User: The target is a transposase-like Mu C-terminal domain-containing protein from Chloroflexota.

Target sequence: MLHQHLSRLYATIYSRGEIEVERFCVKQPSMLRGRIAGRLRFYDGSTLEFEEILELQKTRRITKVYYKYHYQHADGTLVFRYDNAPHHPEVPTFPDHLHIEDRVEAAEPPDLSDVLRKIDGLLYPTGQREGTPDKRGGEEDDA

Starting nanobody: EVQLVESGGGVVQPGGSLRLSCVASRIIVSSTPMAWYRQTPGNQRDWLATITRRGRLFYADSVKGRFTVSRDNAKNTVYLQMNSLRPEDTALYYCRDWNSGYWGQGTLVTVSS

Folding the sequences together gives this model.
Amino acid sequence: MLHQHLSRLYATIYSRGEIEVERFCVKQPSMLRGRIAGRLRFYDGSTLEFEEILELQKTRRITKVYYKYHYQHADGTLVFRYDNAPHHPEVPTFPDHLHIEDRVEAAEPPDLSDVLRKIDGLLYPTGQREGTPDKRGGEEDDA
Amino acid sequence: EVQLVESGGGVVQPGGSLRLSCVASRIIVSSTPMAWYRQTPGNQRDWLATITRRGRLFYADSVKGRFTVSRDNAKNTVYLQMNSLRPEDTALYYCRDWNSGYWGQGTLVTVSS
């Protein structure tokens, strides 16, 4: 039920050499539900905490019924959070939304790859990653 | 396999200084981000500082201004200079190769009068 989704998550994480997986947890409390949660550490000490609750529908499709992607500085100060908690009916993408600083904005539901790309823009405004293999001369190990 | 050997820990009075060393083998410390962590009993390891491949430095707020990371490429060694030590800095200190995830055995720092 979860293994294909888990494989995509691992591939997304391990394509990036600057990510340490500090916690990764998979639970299946029923035949119809799975929970995936993790904490990723970036080299500047920032963290991404994420949680997804997956549900098997009558059609045999897996849907992500709950998600939270919470990115914070090393001291715990929020940078942004995507979630679908139904507390912001005012946004056009309800229940999907983005917390950034003290605001709530409309946002399409992301996947982990989308979230990591946003973090890249914050860590590498010039596009050069520390942990990405450098084919021209660098010899960084992949995770 | 990568080996990381921390040293330089000891007992020091509050306000004192220590320099920790992390000697690496089977990796080149300038080819990978290197980090320092510490751990108190019963708690998870806390990230303290990183020196990147290109020499960028990052610090946790709890140690910023008091701790400095550096490296000596000729000795394949990363250092943690710890100044203005406080009792809450008492911990087992680890260095870490960011890409491979290997940890050393740690070196104990005790800050007490």
């Amino acid at each position: 039920m979860l293994h294909q989704h888990l494989s995509r998550l691992y591939a997304t994480i391990y394509s990036r050499g600057e990510i340490e997986v500090e916690r990764f947890c998979v639970k299946q409390p029923s035949m119809l539900r799975g929970r995936i949660a993790g904490r990723l550490r970036f080299y500047d000490g920032s963290t991404l905490e994420f949680e997804e609750i997956l549900e098997l529908q009558k059609t045999r499709r897996i849907t992500k019924v709950y998600y939270k992607y919470h990115y914070q500085h090393a001291d715990g100060t929020l940078v942004f959070r995507y979630d679908n908690a139904p507390h912001h009916p005012e946004v056009p993408t309800f229940p999907d939304h983005l917390h950034i600083e003290d605001r709530v904005e409309a946002a399409e539901p992301p996947d982990l790859s989308d979230v990591l790309r946003k973090i890249d823009g914050l860590l590498y405004p010039t596009g050069q990653r520390e942990g990405t293999p450098d084919k021209r001369g660098g010899e960084e190990d992949d995770a | 396999e990568v080996q990381l050997v921390e040293s330089g820990g000891g007992v020091v009075q509050p306000g004192g200084s220590l320099r920790l060393s992390c000697v690496a083998s089977r990796i080149i410390v300038s080819s990978t981000p290197m980090a320092w962590y510490r751990q108190t009993p019963g708690n998870q390891r806390d990230w303290l500082a990183t020196i990147t491949r290109r020499g960028r430095l990052f610090y946790a707020d709890s140690v910023k201004g008091r701790f400095t990371v550096s490296r000596d490429n000729a000795k394949n060694t990363v250092y943690l200079q710890m100044n203005s030590l406080r009792p809450e800095d008492t911990a087992l200190y680890y260095c870490r190769d960011w890409n491979s995830g290997y940890w050393g055995q740690g070196t104990l720092v005790t800050v007490s009068s």

The structures and binding effects here are model predictions, so experiments might show otherwise.

What does I27P + S31R + T50M + T52E do in the binder's CDR1 and CDR2 loops?

Reply: The starting nanobody has no reliable pose, so its residues have no assignable contacts. This variant is predicted to diminish binding. It cannot be placed reliably either, leaving the cause unclear and the start as the running best.

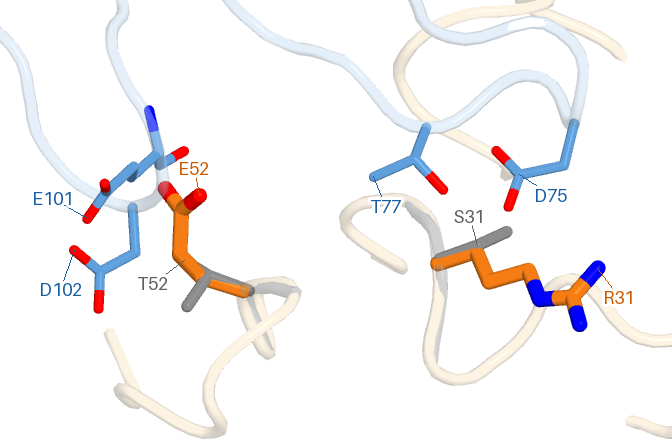
T52E and S31R near target Asp75, Glu101 and Asp102, with the old binder overlaid on the new pose, old side chains gray, new ones orange and target residues blue. Throughout, dashed lines are the polar contacts of just the one model drawn; the description keeps to bonds found in a majority of the models.

User: What about R56Q + R96D, which removes arginines from CDR2 and CDR3?

Reply: The pair is predicted to diminish binding. No dependable pose emerges, though losing positive charge could plausibly hurt against a target rich in acidic residues.

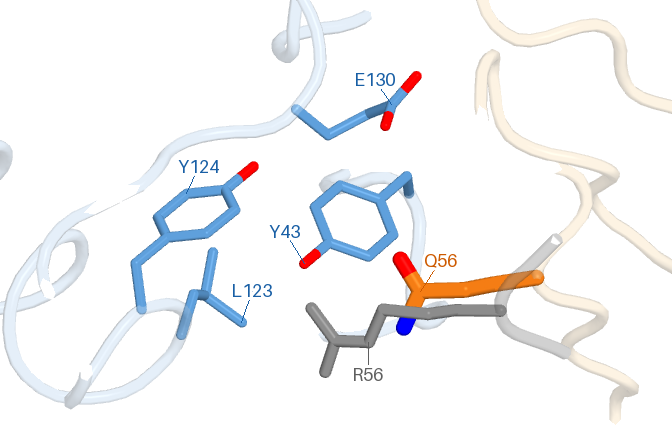
R56Q near target Tyr43, Tyr124 and Glu130.

User: And R53K + F58N, both in CDR2?

Reply: Keeping one positive charge while giving up an aromatic ring is predicted to diminish binding. Placement stays uncertain, and neither substitution can be singled out.

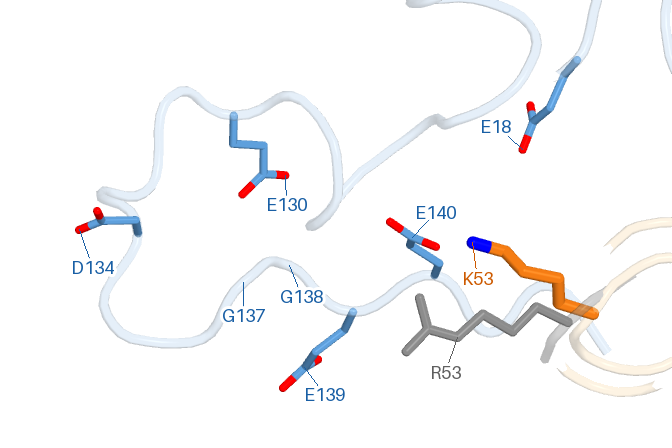
R53K near target Glu18, Glu130 and Asp134.

User: How does S31F + R56I fare?

Reply: It makes a position each in CDR1 and CDR2 hydrophobic, and is predicted to diminish binding. There are no trustworthy contacts to explain why.

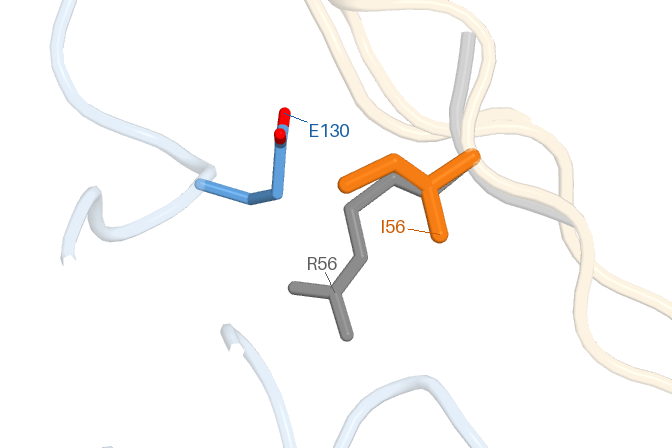
R56I near target Glu130, with the old binder overlaid on the new pose.

User: What if CDR2 takes T50I + R54Y?

Reply: Isoleucine removes a hydroxyl, and tyrosine replaces a charge with a ring. Together they are predicted to diminish binding, with the docking still unresolved.

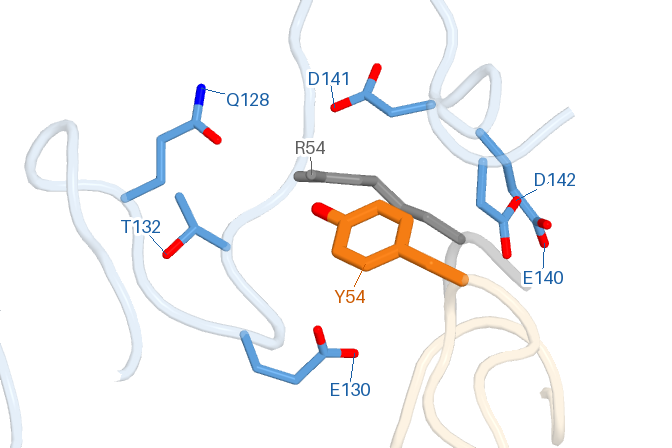
R54Y near target Gln128, Glu130 and Asp142.

User: What happens with S31N + T50L + R54Q + W98R?

Reply: This variant alters all three loops and is predicted to diminish binding. Losing the large CDR3 tryptophan might cost packing surface, but no firm pose supports that guess.

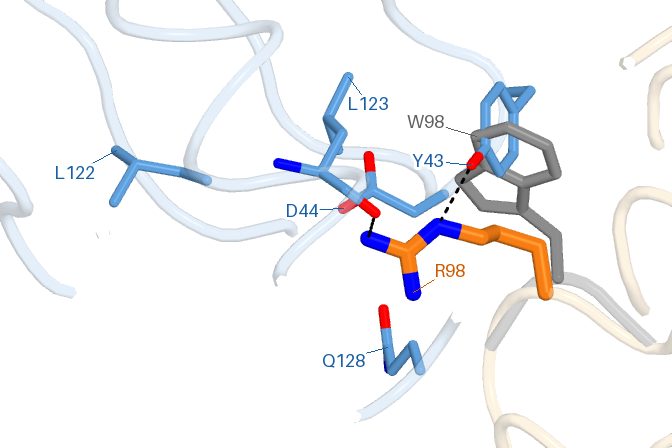
W98R near target Tyr43, Asp44 and Leu123, with the old binder overlaid on the new pose.

User: And R56L + N99R?

Reply: Effectively moving an arginine from CDR2 to CDR3 is predicted to diminish binding. Net charge is unchanged, and the uncertain pose offers no explanation.

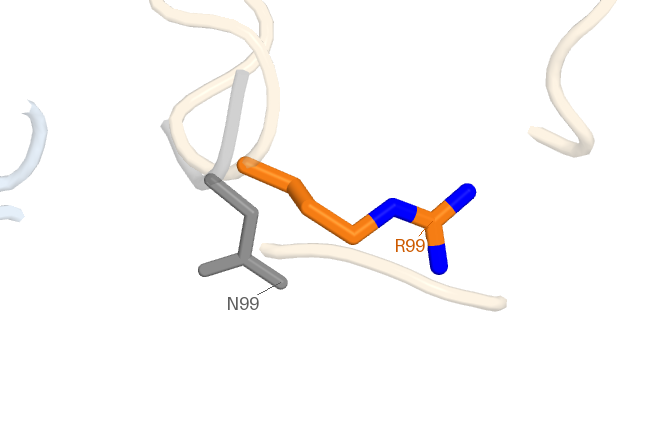
N99R, with the old binder overlaid on the new pose and no target residue close enough to draw.

User: What does R53I + W98R do?

Reply: CDR2 loses a charge, while CDR3 trades an aromatic ring for one. That is predicted to diminish binding, again without interpretable contacts. The start remains the running best.

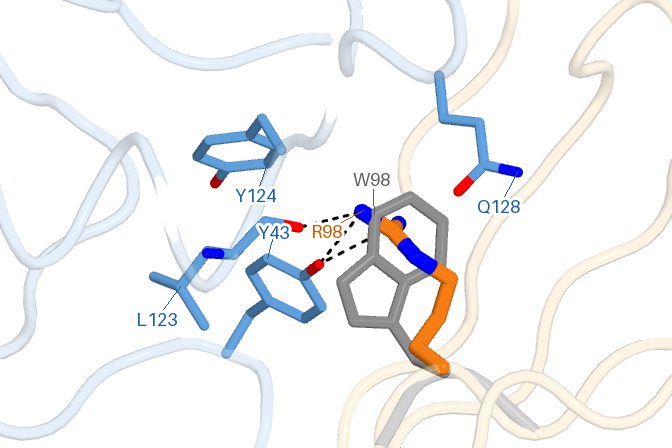
W98R near target Tyr43, Leu123 and Tyr124, with the old binder overlaid on the new pose.

User: How about S31A + T52S?

Reply: Trimming a hydroxyl from CDR1 and a methyl from CDR2 is predicted to boost binding, making this the running best. A credible pose appears, in which binder Ser52 rests against target Asp142 and hydrogen-bonds to it, while binder Ala31 has no lasting contact. The hydroxyl–carboxylate pairing may help, although the two substitutions' effects cannot be separated.

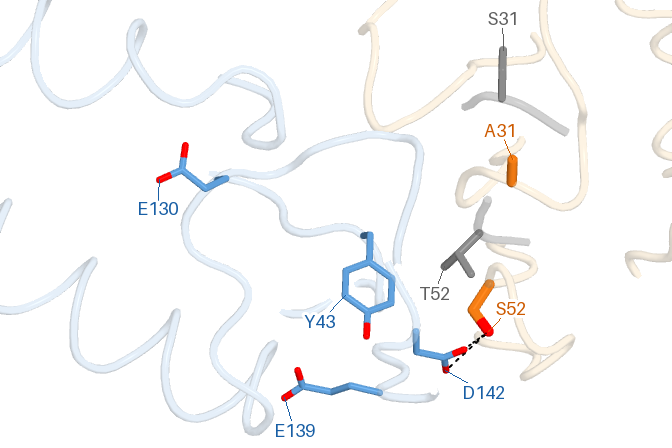
T52S and S31A near target Tyr43, Glu130 and Asp142.

User: From there, what does W98F + N99G do in CDR3?

Reply: Binder Trp98 hydrogen-bonds to the backbone of target Glu18 and lies against Glu18, Glu20, Arg41, Phe42 and Tyr43. Binder Asn99 only grazes target Gly17, Glu18 and Ala143. Replacing them is predicted to diminish binding, and the pose becomes uncertain. Phenylalanine cannot donate tryptophan's hydrogen bond, which may matter in this arrangement.

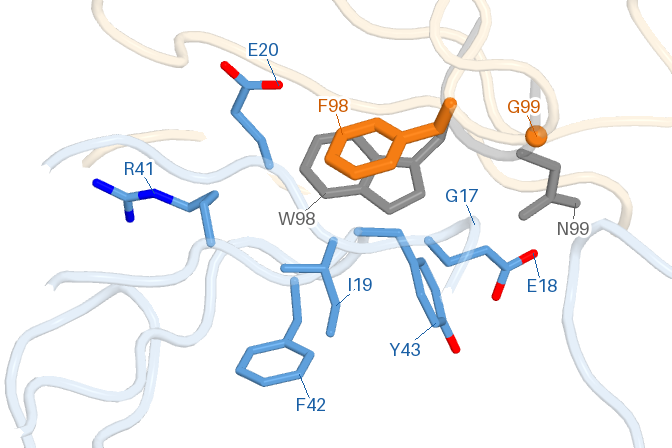
W98F and N99G near target Glu18, Glu20, Phe42 and Tyr43.

User: And P33I + N99G?

Reply: Binder Pro33, in CDR1, sits against target Tyr43 and Ala143, and binder Asn99 has those same glancing contacts. The variant is predicted to diminish binding, so the running best stands. No settled pose remains. Removing proline and adding glycine could loosen the loops in this sequence context.

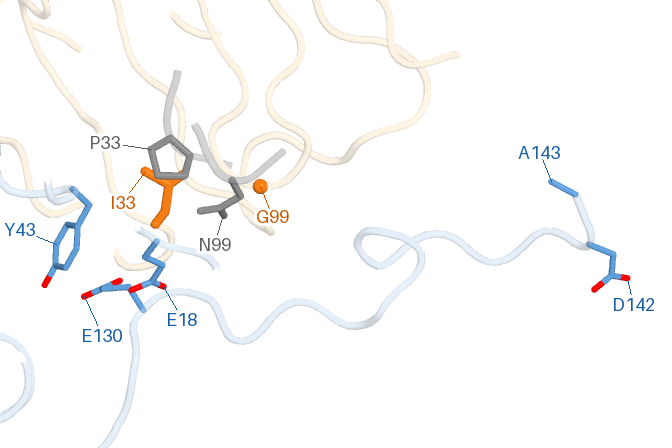
P33I and N99G near target Glu18, Tyr43 and Ala143.

User: What about P33I + S52T + W98F + N99G?

Reply: This combines the previous two variants and restores threonine where binder Ser52 bonds to target Asp142. The combination is predicted to boost binding and becomes the running best.

The pose shifts. Binder Ile33 meets target Glu18 and Tyr43, while binder Thr52 touches Tyr43 and hydrogen-bonds to target Glu130. Binder Phe98 lies against target Glu20, Arg41, Phe42 and Tyr43, and the backbone of binder Gly99 bonds to Glu20. Elsewhere, binder Arg56 gains a salt bridge to Glu130 and binder Phe58 reaches Tyr43, while binder Arg53 lets go of target Asp141 and Asp142.

The substitutions probably cooperate to support a different fit around target Tyr43, which would explain why the subsets fare poorly. None earns the credit alone.

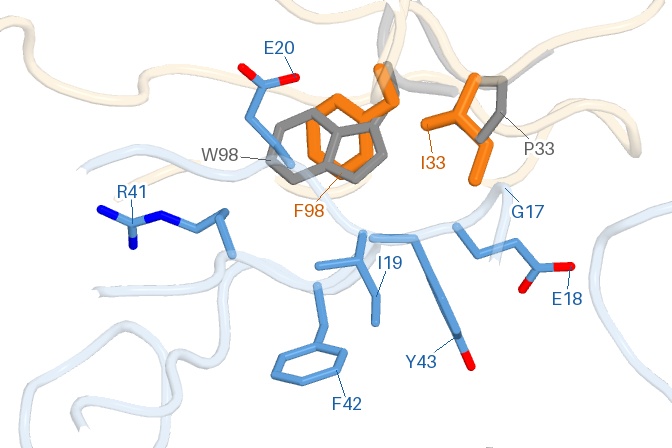
W98F and P33I near target Glu18, Glu20, Arg41 and Tyr43, with the old binder overlaid on the new pose.

User: How does L57F + G99E compare?

Reply: Binder Leu57, in CDR2, has no persistent contact, while binder Gly99 makes its backbone bond to target Glu20. These substitutions are predicted to diminish binding sharply, and are not kept. The pose is no longer reliable. Glutamate may repel Glu20 or disfavor a backbone shape that glycine allows, though L57F could contribute.

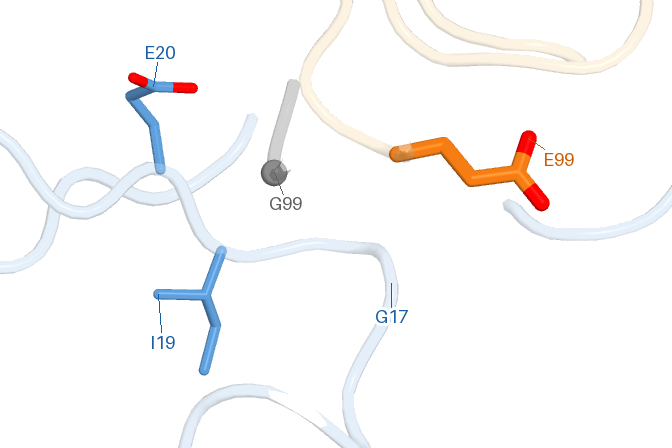
G99E near target Gly17, Ile19 and Glu20, with the variant overlaid on the earlier pose.

User: What comes of I28N + S100K?

Reply: Neither binder Ile28 in CDR1 nor Ser100 in CDR3 consistently touches the target. Changing them is predicted to boost binding, and both substitutions join the running best. The new residues also lack steady contacts, although binder Phe98 now reaches target Ile19. The contacts explain little, but lysine may complement the acidic surface from a distance.

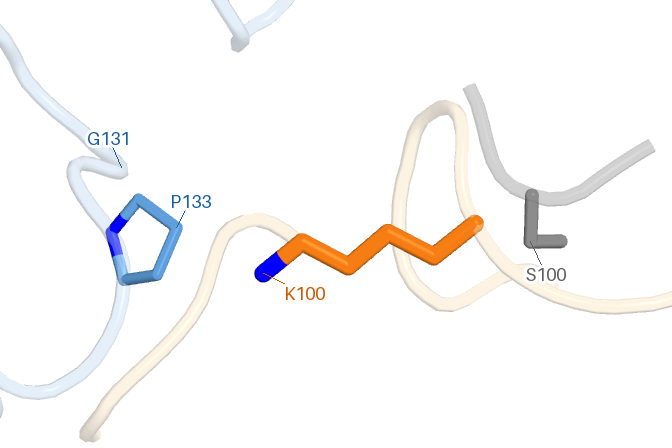
S100K near target Gly131 and Pro133.

User: And A31T + R54K + F98L + G99N?

Reply: Binder Ala31 has no regular partner, and binder Arg54 just brushes target Glu130. Binder Phe98 spans target Glu18 to Glu20 and Arg41 to Tyr43, beside binder Gly99's bond to Glu20. This set is predicted to diminish binding greatly, leaving no dependable pose. Leucine may fail to replace the ring's broad face, and asparagine may reshape the loop, but neither effect is isolated.

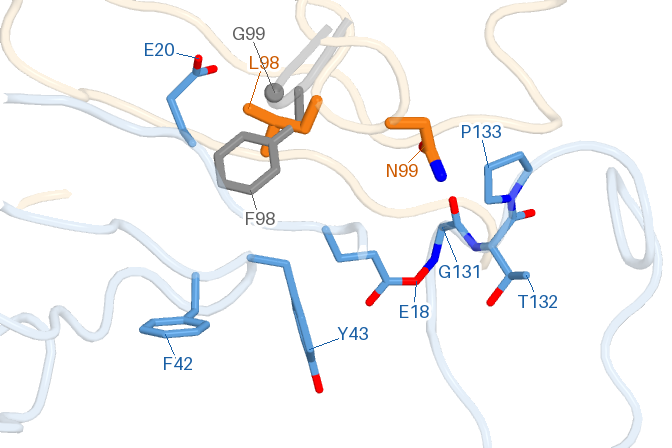
F98L and G99N near target Glu18, Glu20, Phe42 and Tyr43, with the variant overlaid on the earlier pose.

User: What does I33H + R96H do?

Reply: Binder Ile33 leans on target Glu18 and Tyr43, and binder Arg96 forms a salt bridge with target Glu20. The two histidines are predicted to diminish binding.

Binder His33 keeps both neighbors, hydrogen-bonds to Glu18 and reaches target Glu130. Binder His96 makes only a hydrogen bond to Glu20. Binder Trp103 now touches Glu20, but binder Gly99 loses its bond there, and binder Tyr37 loses its packing against target Glu20 and Glu22. Histidine is mostly neutral, so the new contacts may not repay the lost salt bridge and nearby interactions.

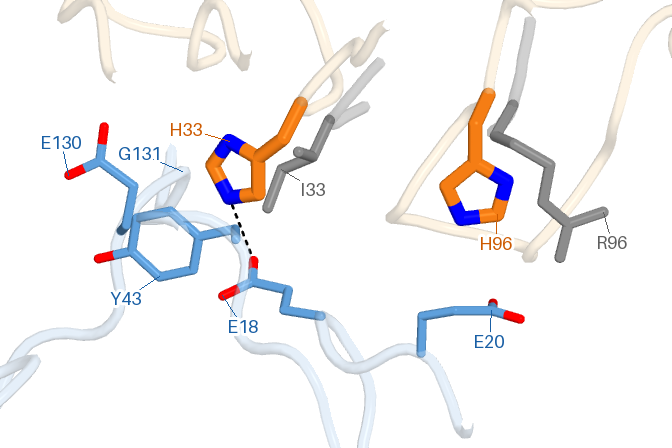
I33H and R96H near target Glu18, Glu20, Tyr43 and Glu130.

User: How does T50A + F98G fare?

Reply: Binder Thr50 touches target Tyr43 and hydrogen-bonds to its backbone, while binder Phe98 covers the adjoining patch. Cutting both back is predicted to diminish binding severely, so the running best is unchanged. The binder can no longer be placed reliably, probably because it loses a hydroxyl and a broad packing surface together.

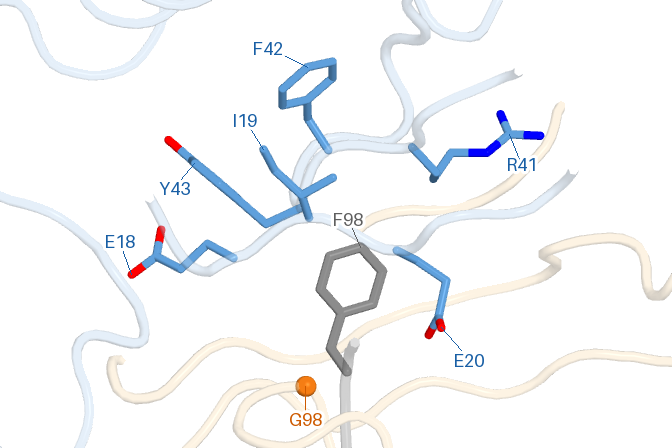
F98G near target Glu18, Glu20, Arg41 and Tyr43, with the variant overlaid on the earlier pose.

User: Which design is best overall?

Reply: It carries I28N + S31A + P33I + W98F + N99G + S100K, numbered sequentially along the chain. It is predicted to bind far better than the start, with moderate confidence in the interface.

Final nanobody: EVQLVESGGGVVQPGGSLRLSCVASRINVSATIMAWYRQTPGNQRDWLATITRRGRLFYADSVKGRFTVSRDNAKNTVYLQMNSLRPEDTALYYCRDFGKGYWGQGTLVTVSS

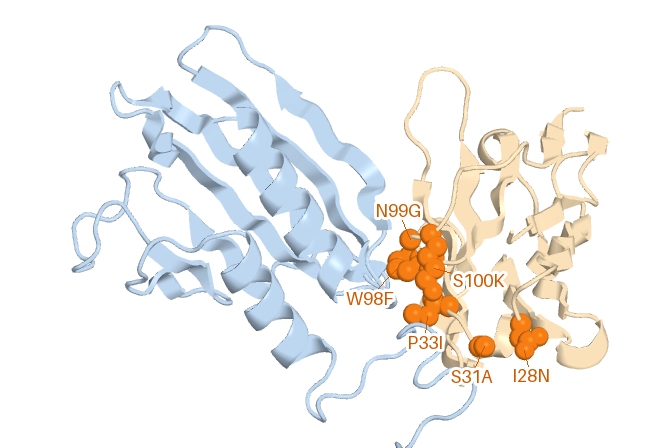
The whole final complex, with the target pale blue, the binder pale orange and side chains that differ from the start as orange spheres.

User: What does this target want from a binder?

Reply: The predictions favor surrounding target Tyr43 with the binder's hydrophobic Ile33, aromatic Phe58 and Phe98, and small, hydrogen-bonding Thr50 and Thr52. Framework Trp47 extends the packing to target Arg41, Gly45 and Ala74.

They also favor partners for the nearby acids: binder Arg96 and the Gly99 backbone for target Glu20, binder Tyr37 for target Glu22, and binder Arg56 and Thr52 for target Glu130.

They argue against removing those arginines, stripping the ring from binder position 98 or the hydroxyl from position 50, and placing an acid at position 99. Because every variant changes several residues, these preferences are inferences, and substitutions predicted to diminish binding in one combination can boost it in another.